Client: How does a binder hold on to a site where nonpolar side chains lie among acidic and basic ones? My target is a bacterial TNase-like domain-containing protein, and my binder is a nanobody.

Target sequence: MMLRKRVISIVFILGWAAQVSAGDVFSATVKKVIDGDSLLVSTDRGDIEVRLYGVDSPEYDQPFSRQAKIFTQKAVLGKKVMIEPVAEDAYGRTVAVVAKGADTINRELVQAGLAWVYPRYCKKAVCTSWKKDERTARDEKMGLWQETQPNPPWQWKKSKRNR

Starting nanobody: EVQLVESGGGVVQPGRSLRLSCAASGFTIGSYGVHWVRQAPGKGLEWIGWIYKYGYTGYNPSLKSLVTISRDDSTNTLYLQMNSLRAEDTAIYYCARRGDDDDPNRRWYWGKGTLVTVSS

Here is the predicted structure of the unmutated complex.
Amino acid sequence: MMLRKRVISIVFILGWAAQVSAGDVFSATVKKVIDGDSLLVSTDRGDIEVRLYGVDSPEYDQPFSRQAKIFTQKAVLGKKVMIEPVAEDAYGRTVAVVAKGADTINRELVQAGLAWVYPRYCKKAVCTSWKKDERTARDEKMGLWQETQPNPPWQWKKSKRNR
Amino acid sequence: EVQLVESGGGVVQPGRSLRLSCAASGFTIGSYGVHWVRQAPGKGLEWIGWIYKYGYTGYNPSLKSLVTISRDDSTNTLYLQMNSLRAEDTAIYYCARRGDDDDPNRRWYWGKGTLVTVSS
Repeated sequence: MMLRKRVISIVFILGWAAQVSAGDVFSATVKKVIDGDSLLVSTDRGDIEVRLYGVDSPEYDQPFSRQAKIFTQKAVLGKKVMIEPVAEDAYGRTVAVVAKGADTINRELVQAGLAWVYPRYCKKAVCTSWKKDERTARDEKMGLWQETQPNPPWQWKKSKRNR
Repeated sequence: EVQLVESGGGVVQPGRSLRLSCAASGFTIGSYGVHWVRQAPGKGLEWIGWIYKYGYTGYNPSLKSLVTISRDDSTNTLYLQMNSLRAEDTAIYYCARRGDDDDPNRRWYWGKGTLVTVSS
């Protein structure tokens, strides 16, 4: 039973621990890439689920989902990364910028055309740069931008719900 | 300075294969999307494909079965493998990289090209 992974969520239910804001950057090892924008990482306090801040990769049933997952796996799987927490979401995931060296996987996915910048949630200063990267990926026909009218994940979920 | 130098062009017979090279200097080739583009005589530019970090590639769908893009990070060199060449593949072949964000015009870096002539 993985009570320790849900202890992060349980501690967050206790109120003051549920407010993970702009906290200190910490090191973790990536144990699993769940999808293009979601990771399971090992920390000195146990395993936590990380959701990439400010970007959305394709859902697993959407075009380019496999390519986004493979890209993230090749970038970070089994490697030590730096986690910059921004928030905790309703599912108990740490929403974070994830860095490997001078680059962040958040940005690299956008540059590759394998994620959108999600404007509702991407409010940090770096998001201006990532919006430029998104336009560049679109102009270069990278990944998602090879399609005529790619459906971003928040709209893809909506169209599935309205079936 | 950023430079791209294509090589490996020449005259080839139809049905043969050819590998083109693009030597990059002034940047790490694995850190950018780098493209292959061709221009047939009297025609516009035709995008072939690109390669990016972690070996991630994208191709023009009409050429995907005929070409392979690869990279050797140790020599900072990009390759284009072309198979089953036909006369319509006669073109100048360029490698290209998008300009830096701090360049006010963001002009692309282009090589001089290498000519491939497919002739019987």

Consultant: It has to cover nonpolar surface while leaving charged groups with partners or water. Numbering sequentially along each chain, the nanobody's CDR2 loop sets Y52, Y54 and Y56 around the target's F71, while CDR3 faces a charged helix running through K132 and E140. The structures are computed rather than measured, as are the outcomes, which express how a prediction rates each variant's interface.

Client: The first trial changes Y to H at position 52. What happens?

Consultant: It ranks far worse than the parent sequence, meaning the best design so far. Y52 rests against the target's F71, Q111, A112 and M142 and hydrogen-bonds to Q111. Histidine yields no reliable pose, perhaps being too small and polar for those neighbours.

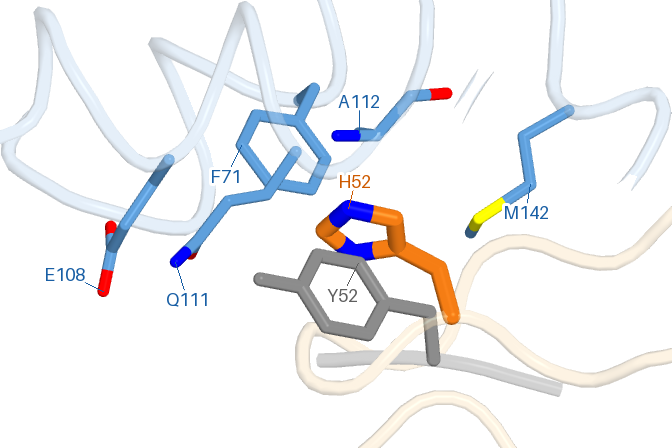
Y to H at position 52, overlaid on the parent's pose, with the old side chain gray, the new one orange and target residues including F71, Q111 and M142 blue. Only one of the repeated predictions is pictured each time, with dashes for its possible hydrogen bonds; a bond that most other predictions lack is treated as absent in the text.

Client: What about Y to F at position 54?

Consultant: That ranks worse. Y54 touches the target's F71, K74 and A75 and hydrogen-bonds to E108. The variant's placement is uncertain, but only the hydroxyl is removed, which suggests that this bond matters.

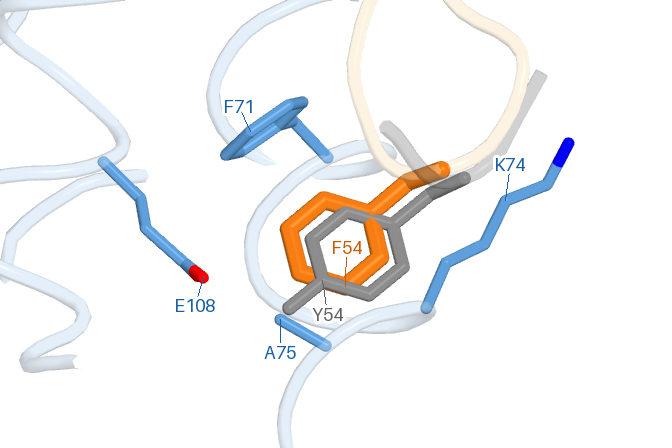
Y to F at position 54, overlaid on the parent's pose near target F71 and E108.

Client: And Y to P at position 54?

Consultant: Proline ranks far worse, with no dependable pose. It lacks both the aromatic ring that meets target F71 and the hydroxyl that reaches E108, and it may also distort the loop.

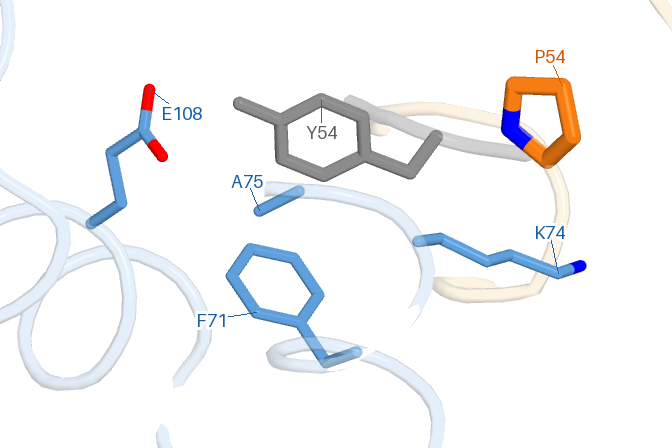
Y to P at position 54, superimposed on the parent's pose beside target F71, K74 and A75.

Client: How does Y to N at position 56 fare?

Consultant: It ranks worse. Y56 lies against the target's F71, A112 and L114, all nonpolar. The new contacts are uncertain, but a short, polar amide probably covers that patch poorly.

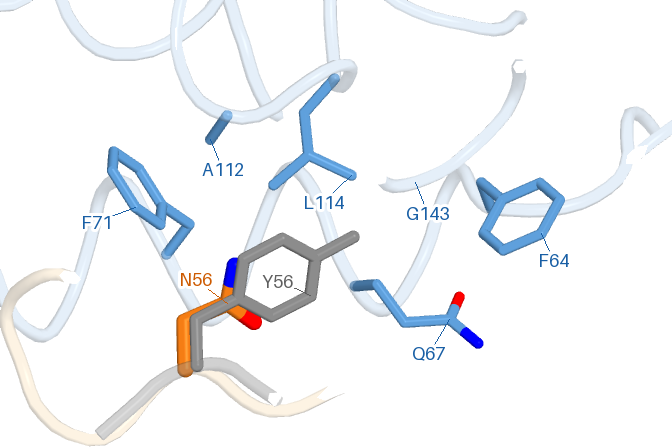
Y to N at position 56, with target F71, A112 and L114.

Client: What does Y to L at position 54 do?

Consultant: The variant ranks far worse and cannot be placed with confidence. Leucine is hydrophobic yet costs more than phenylalanine, so the surface at target F71, K74 and A75 seems to favor a flat ring.

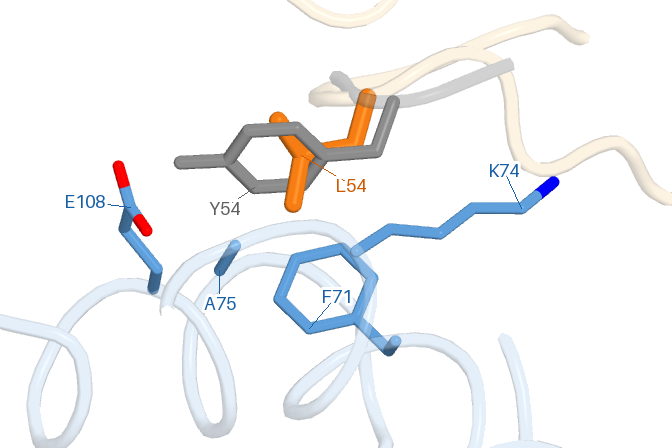
Y to L at position 54, overlaid on the parent's pose by target F71, K74 and A75.

Client: And Y to S at position 52?

Consultant: Serine ranks far worse. No trustworthy pose emerges, but such a small residue would presumably leave the space between target F71 and M142 unfilled.

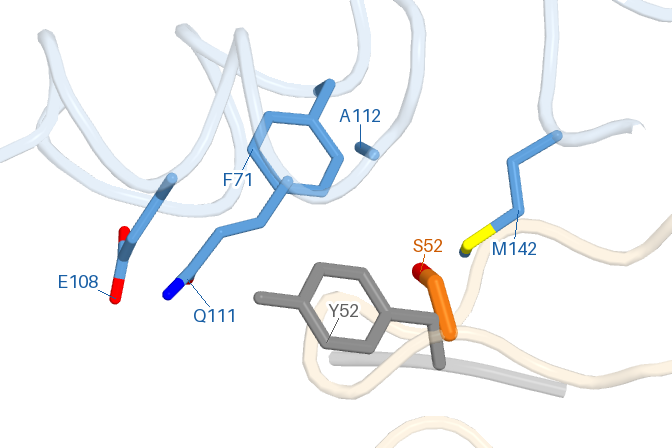
Y to S at position 52, superimposed on the parent's pose near target F71, Q111 and M142.

Client: How about Y to T at position 54?

Consultant: This change ranks far worse, leaving the pose unresolved. Threonine has a hydroxyl, but is probably too short to reach target E108 or replace the ring against F71.

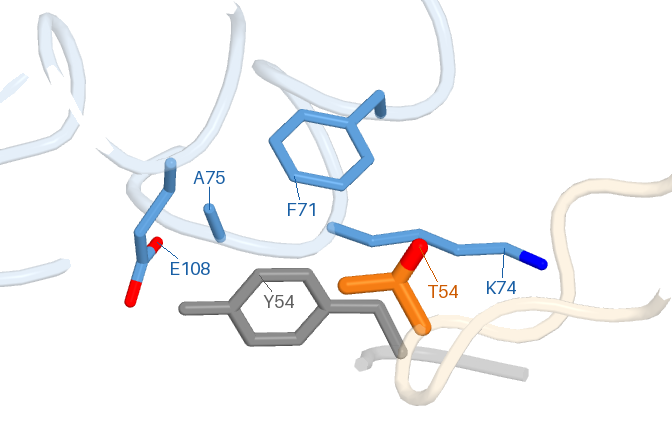
Y to T at position 54, with target F71, K74, A75 and E108.

Client: What comes of Y to I at position 56?

Consultant: It ranks worse. Without a reliable pose, I can only infer that a branched nonpolar chain covers target F71, A112 and L114 less well than tyrosine does.

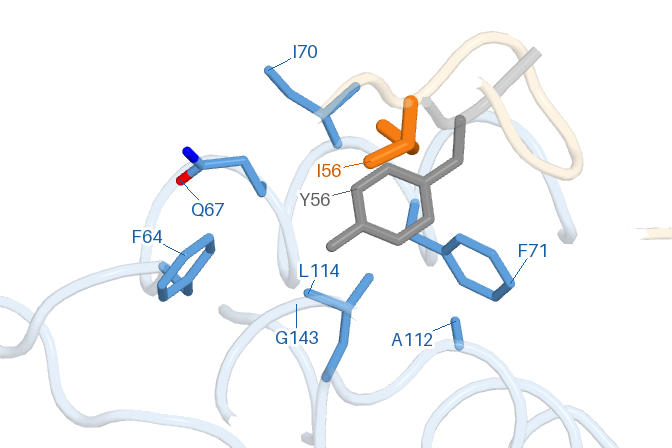
Y to I at position 56, with target I70, F71, A112 and L114.

Client: And Y to L at position 56?

Consultant: Leucine also ranks worse, and its placement is uncertain. Moving the branch point apparently does not restore tyrosine's fit against target F71 and L114. The starting design remains the parent sequence.

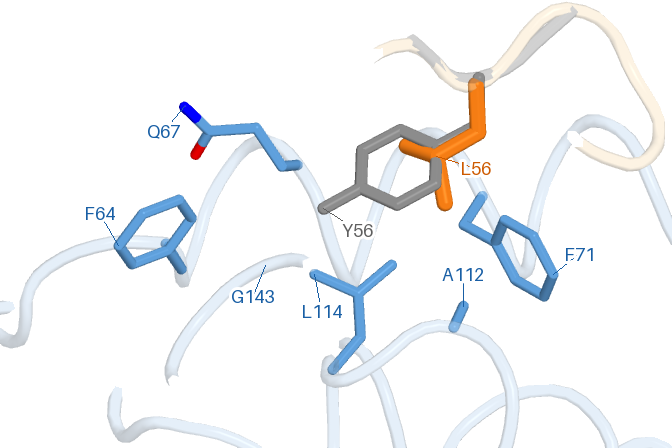
Y to L at position 56, overlaid on the parent's pose beside target F71, A112 and L114.

Client: What about G to V at position 33, in CDR1?

Consultant: That ranks better and is carried forward. Glycine makes no consistent target contact, whereas valine meets the target's M142. The pose shifts, and the nanobody's H35 stops packing against target E140. Extra nonpolar contact may explain the gain, though the shift could also contribute.

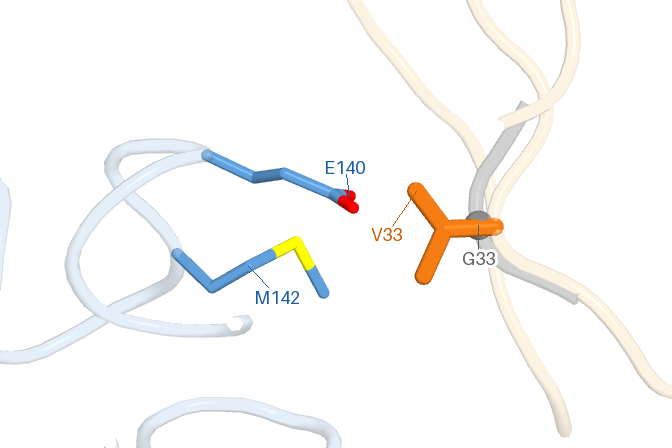
G to V at position 33, with target E140 and M142.

Client: How does Y to F at position 52 fare?

Consultant: It ranks better, joining V33 in the parent sequence. The ring keeps its contacts with target F71, Q111, A112 and M142 but loses the hydrogen bond to Q111. Elsewhere, the nanobody's R98 gains packing against target E140. Given the histidine and serine results, a large nonpolar ring seems to matter here, while the hydroxyl may not repay the cost of leaving water.

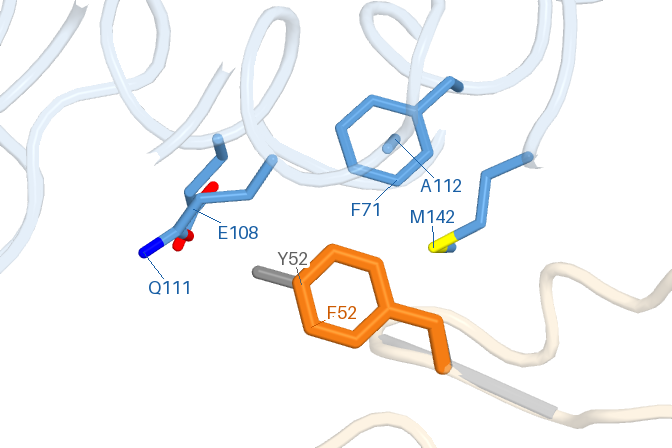
Y to F at position 52, with target F71, Q111, A112 and M142.

Client: What does Y to L at position 56 do in this parent sequence?

Consultant: Again it ranks worse. Leucine still touches target F71, A112 and L114, but lacks the hydrogen bond that Y56 now makes to the backbone of A112. Losing that bond, the broad ring or both could be responsible.

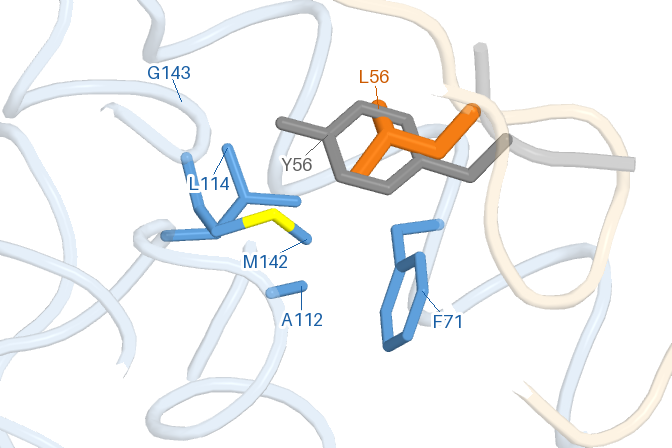
Y to L at position 56, with target F71, A112, L114 and M142.

Client: And Y to T at position 54 in this parent sequence?

Consultant: It still ranks far worse, with no dependable pose. Y54 now lies against target F71, K74, A75 and E108 and hydrogen-bonds to both K100 and E108. Threonine probably cannot span those partners.

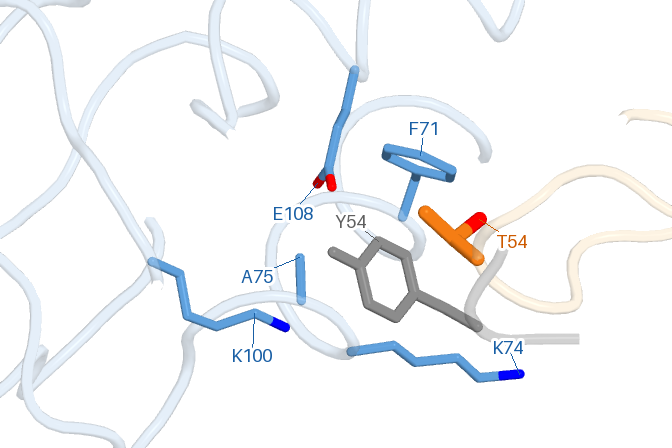
Y to T at position 54, overlaid on the parent's pose near target F71, K100 and E108.

Client: How about R to L at position 106, in CDR3?

Consultant: The two rank about the same, so R106 stays. Arginine hydrogen-bonds to the target's T136, while leucine finds no lasting contact. That bond appears to contribute little.

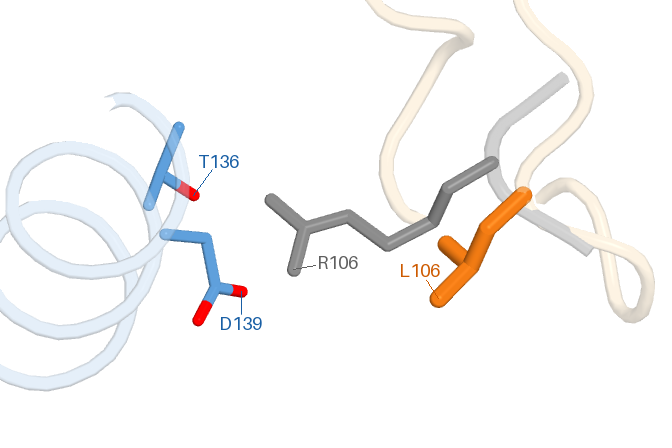
R to L at position 106, with target T136 and D139.

Client: What happens with Y to V at position 54?

Consultant: Valine ranks far worse, and its contacts cannot be assigned reliably. It offers neither a ring for target F71 nor a hydroxyl for K100 and E108, a likely double loss.

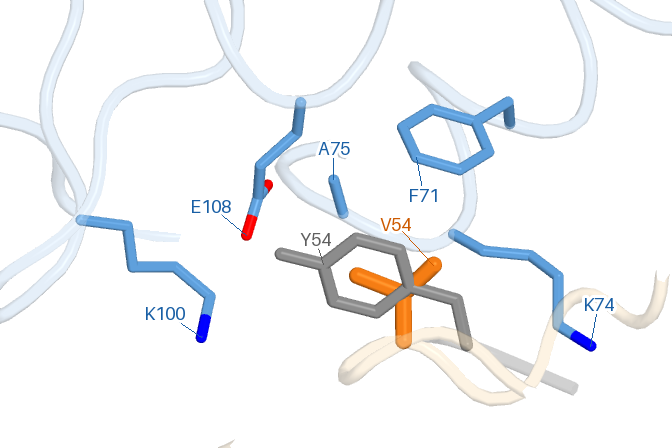
Y to V at position 54, with target F71, K100 and E108.

Client: And D to E at position 101, in CDR3?

Consultant: Glutamate ranks better and enters the parent sequence. Aspartate sits near the target's D133, a like charge. Glutamate remains near it, but also forms a salt bridge with target R107 and rests against K132. Meanwhile, the nanobody's R98 loses its salt bridge and packing with target E140. The extra methylene plausibly gives enough reach to make that trade worthwhile.

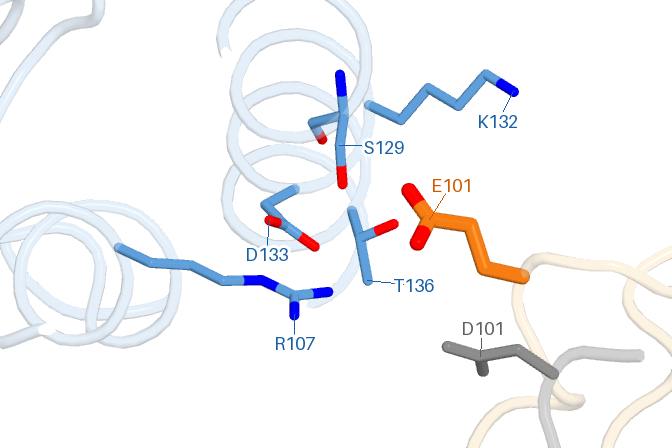
D to E at position 101, with target R107, K132 and D133.

Client: What about F to L at position 52?

Consultant: It ranks far worse, so F52 stays. No convincing pose emerges, but the result suggests that hydrophobicity alone cannot replace the ring's fit among target F71, Q111, A112 and M142.

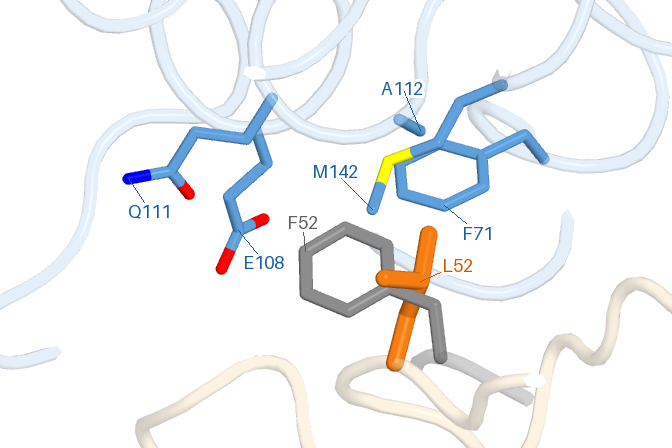
F to L at position 52, overlaid on the parent's pose by target F71, Q111, A112 and M142.

Client: Which design is best overall?

Consultant: The one combining G to V at position 33, Y to F at position 52 and D to E at position 101. It ranks far better than the start and has a confidently predicted interface, though whether it really binds is unknown.

Final nanobody: EVQLVESGGGVVQPGRSLRLSCAASGFTIGSYVVHWVRQAPGKGLEWIGWIFKYGYTGYNPSLKSLVTISRDDSTNTLYLQMNSLRAEDTAIYYCARRGDEDDPNRRWYWGKGTLVTVSS

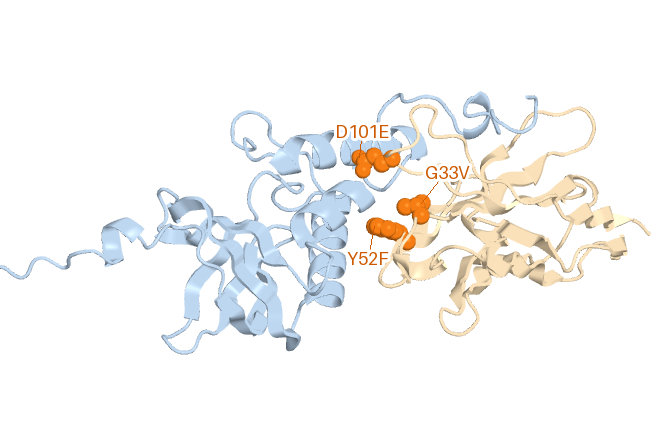
The whole final complex, with the target pale blue, the nanobody pale orange and the side chains that differ from the start as orange spheres.

Client: So what does this target want from a binder?

Consultant: The predictions favor three aromatic CDR2 residues around the target's F71. Position 52 does best with phenylalanine. Position 54 prefers tyrosine, whose hydroxyl reaches target K100 and E108. Position 56 also prefers tyrosine, which covers target L114 and bonds to the backbone of A112.

Around that core, they favor valine at 33 against target M142, and glutamate at 101 within reach of target R107. The nanobody's K53 pairs with target D103 and E108, its W50 meets target M142, and its H35 and W108 meet target E140, though no trial tests those binder positions. Position 106 tolerates leucine.

The predictions argue against small or aliphatic replacements for any of the three rings, histidine at 52, and removing the hydroxyl at 54. Each hydroxyl needs judging in its own surroundings, since the same Y to F change ranks better at 52 and worse at 54.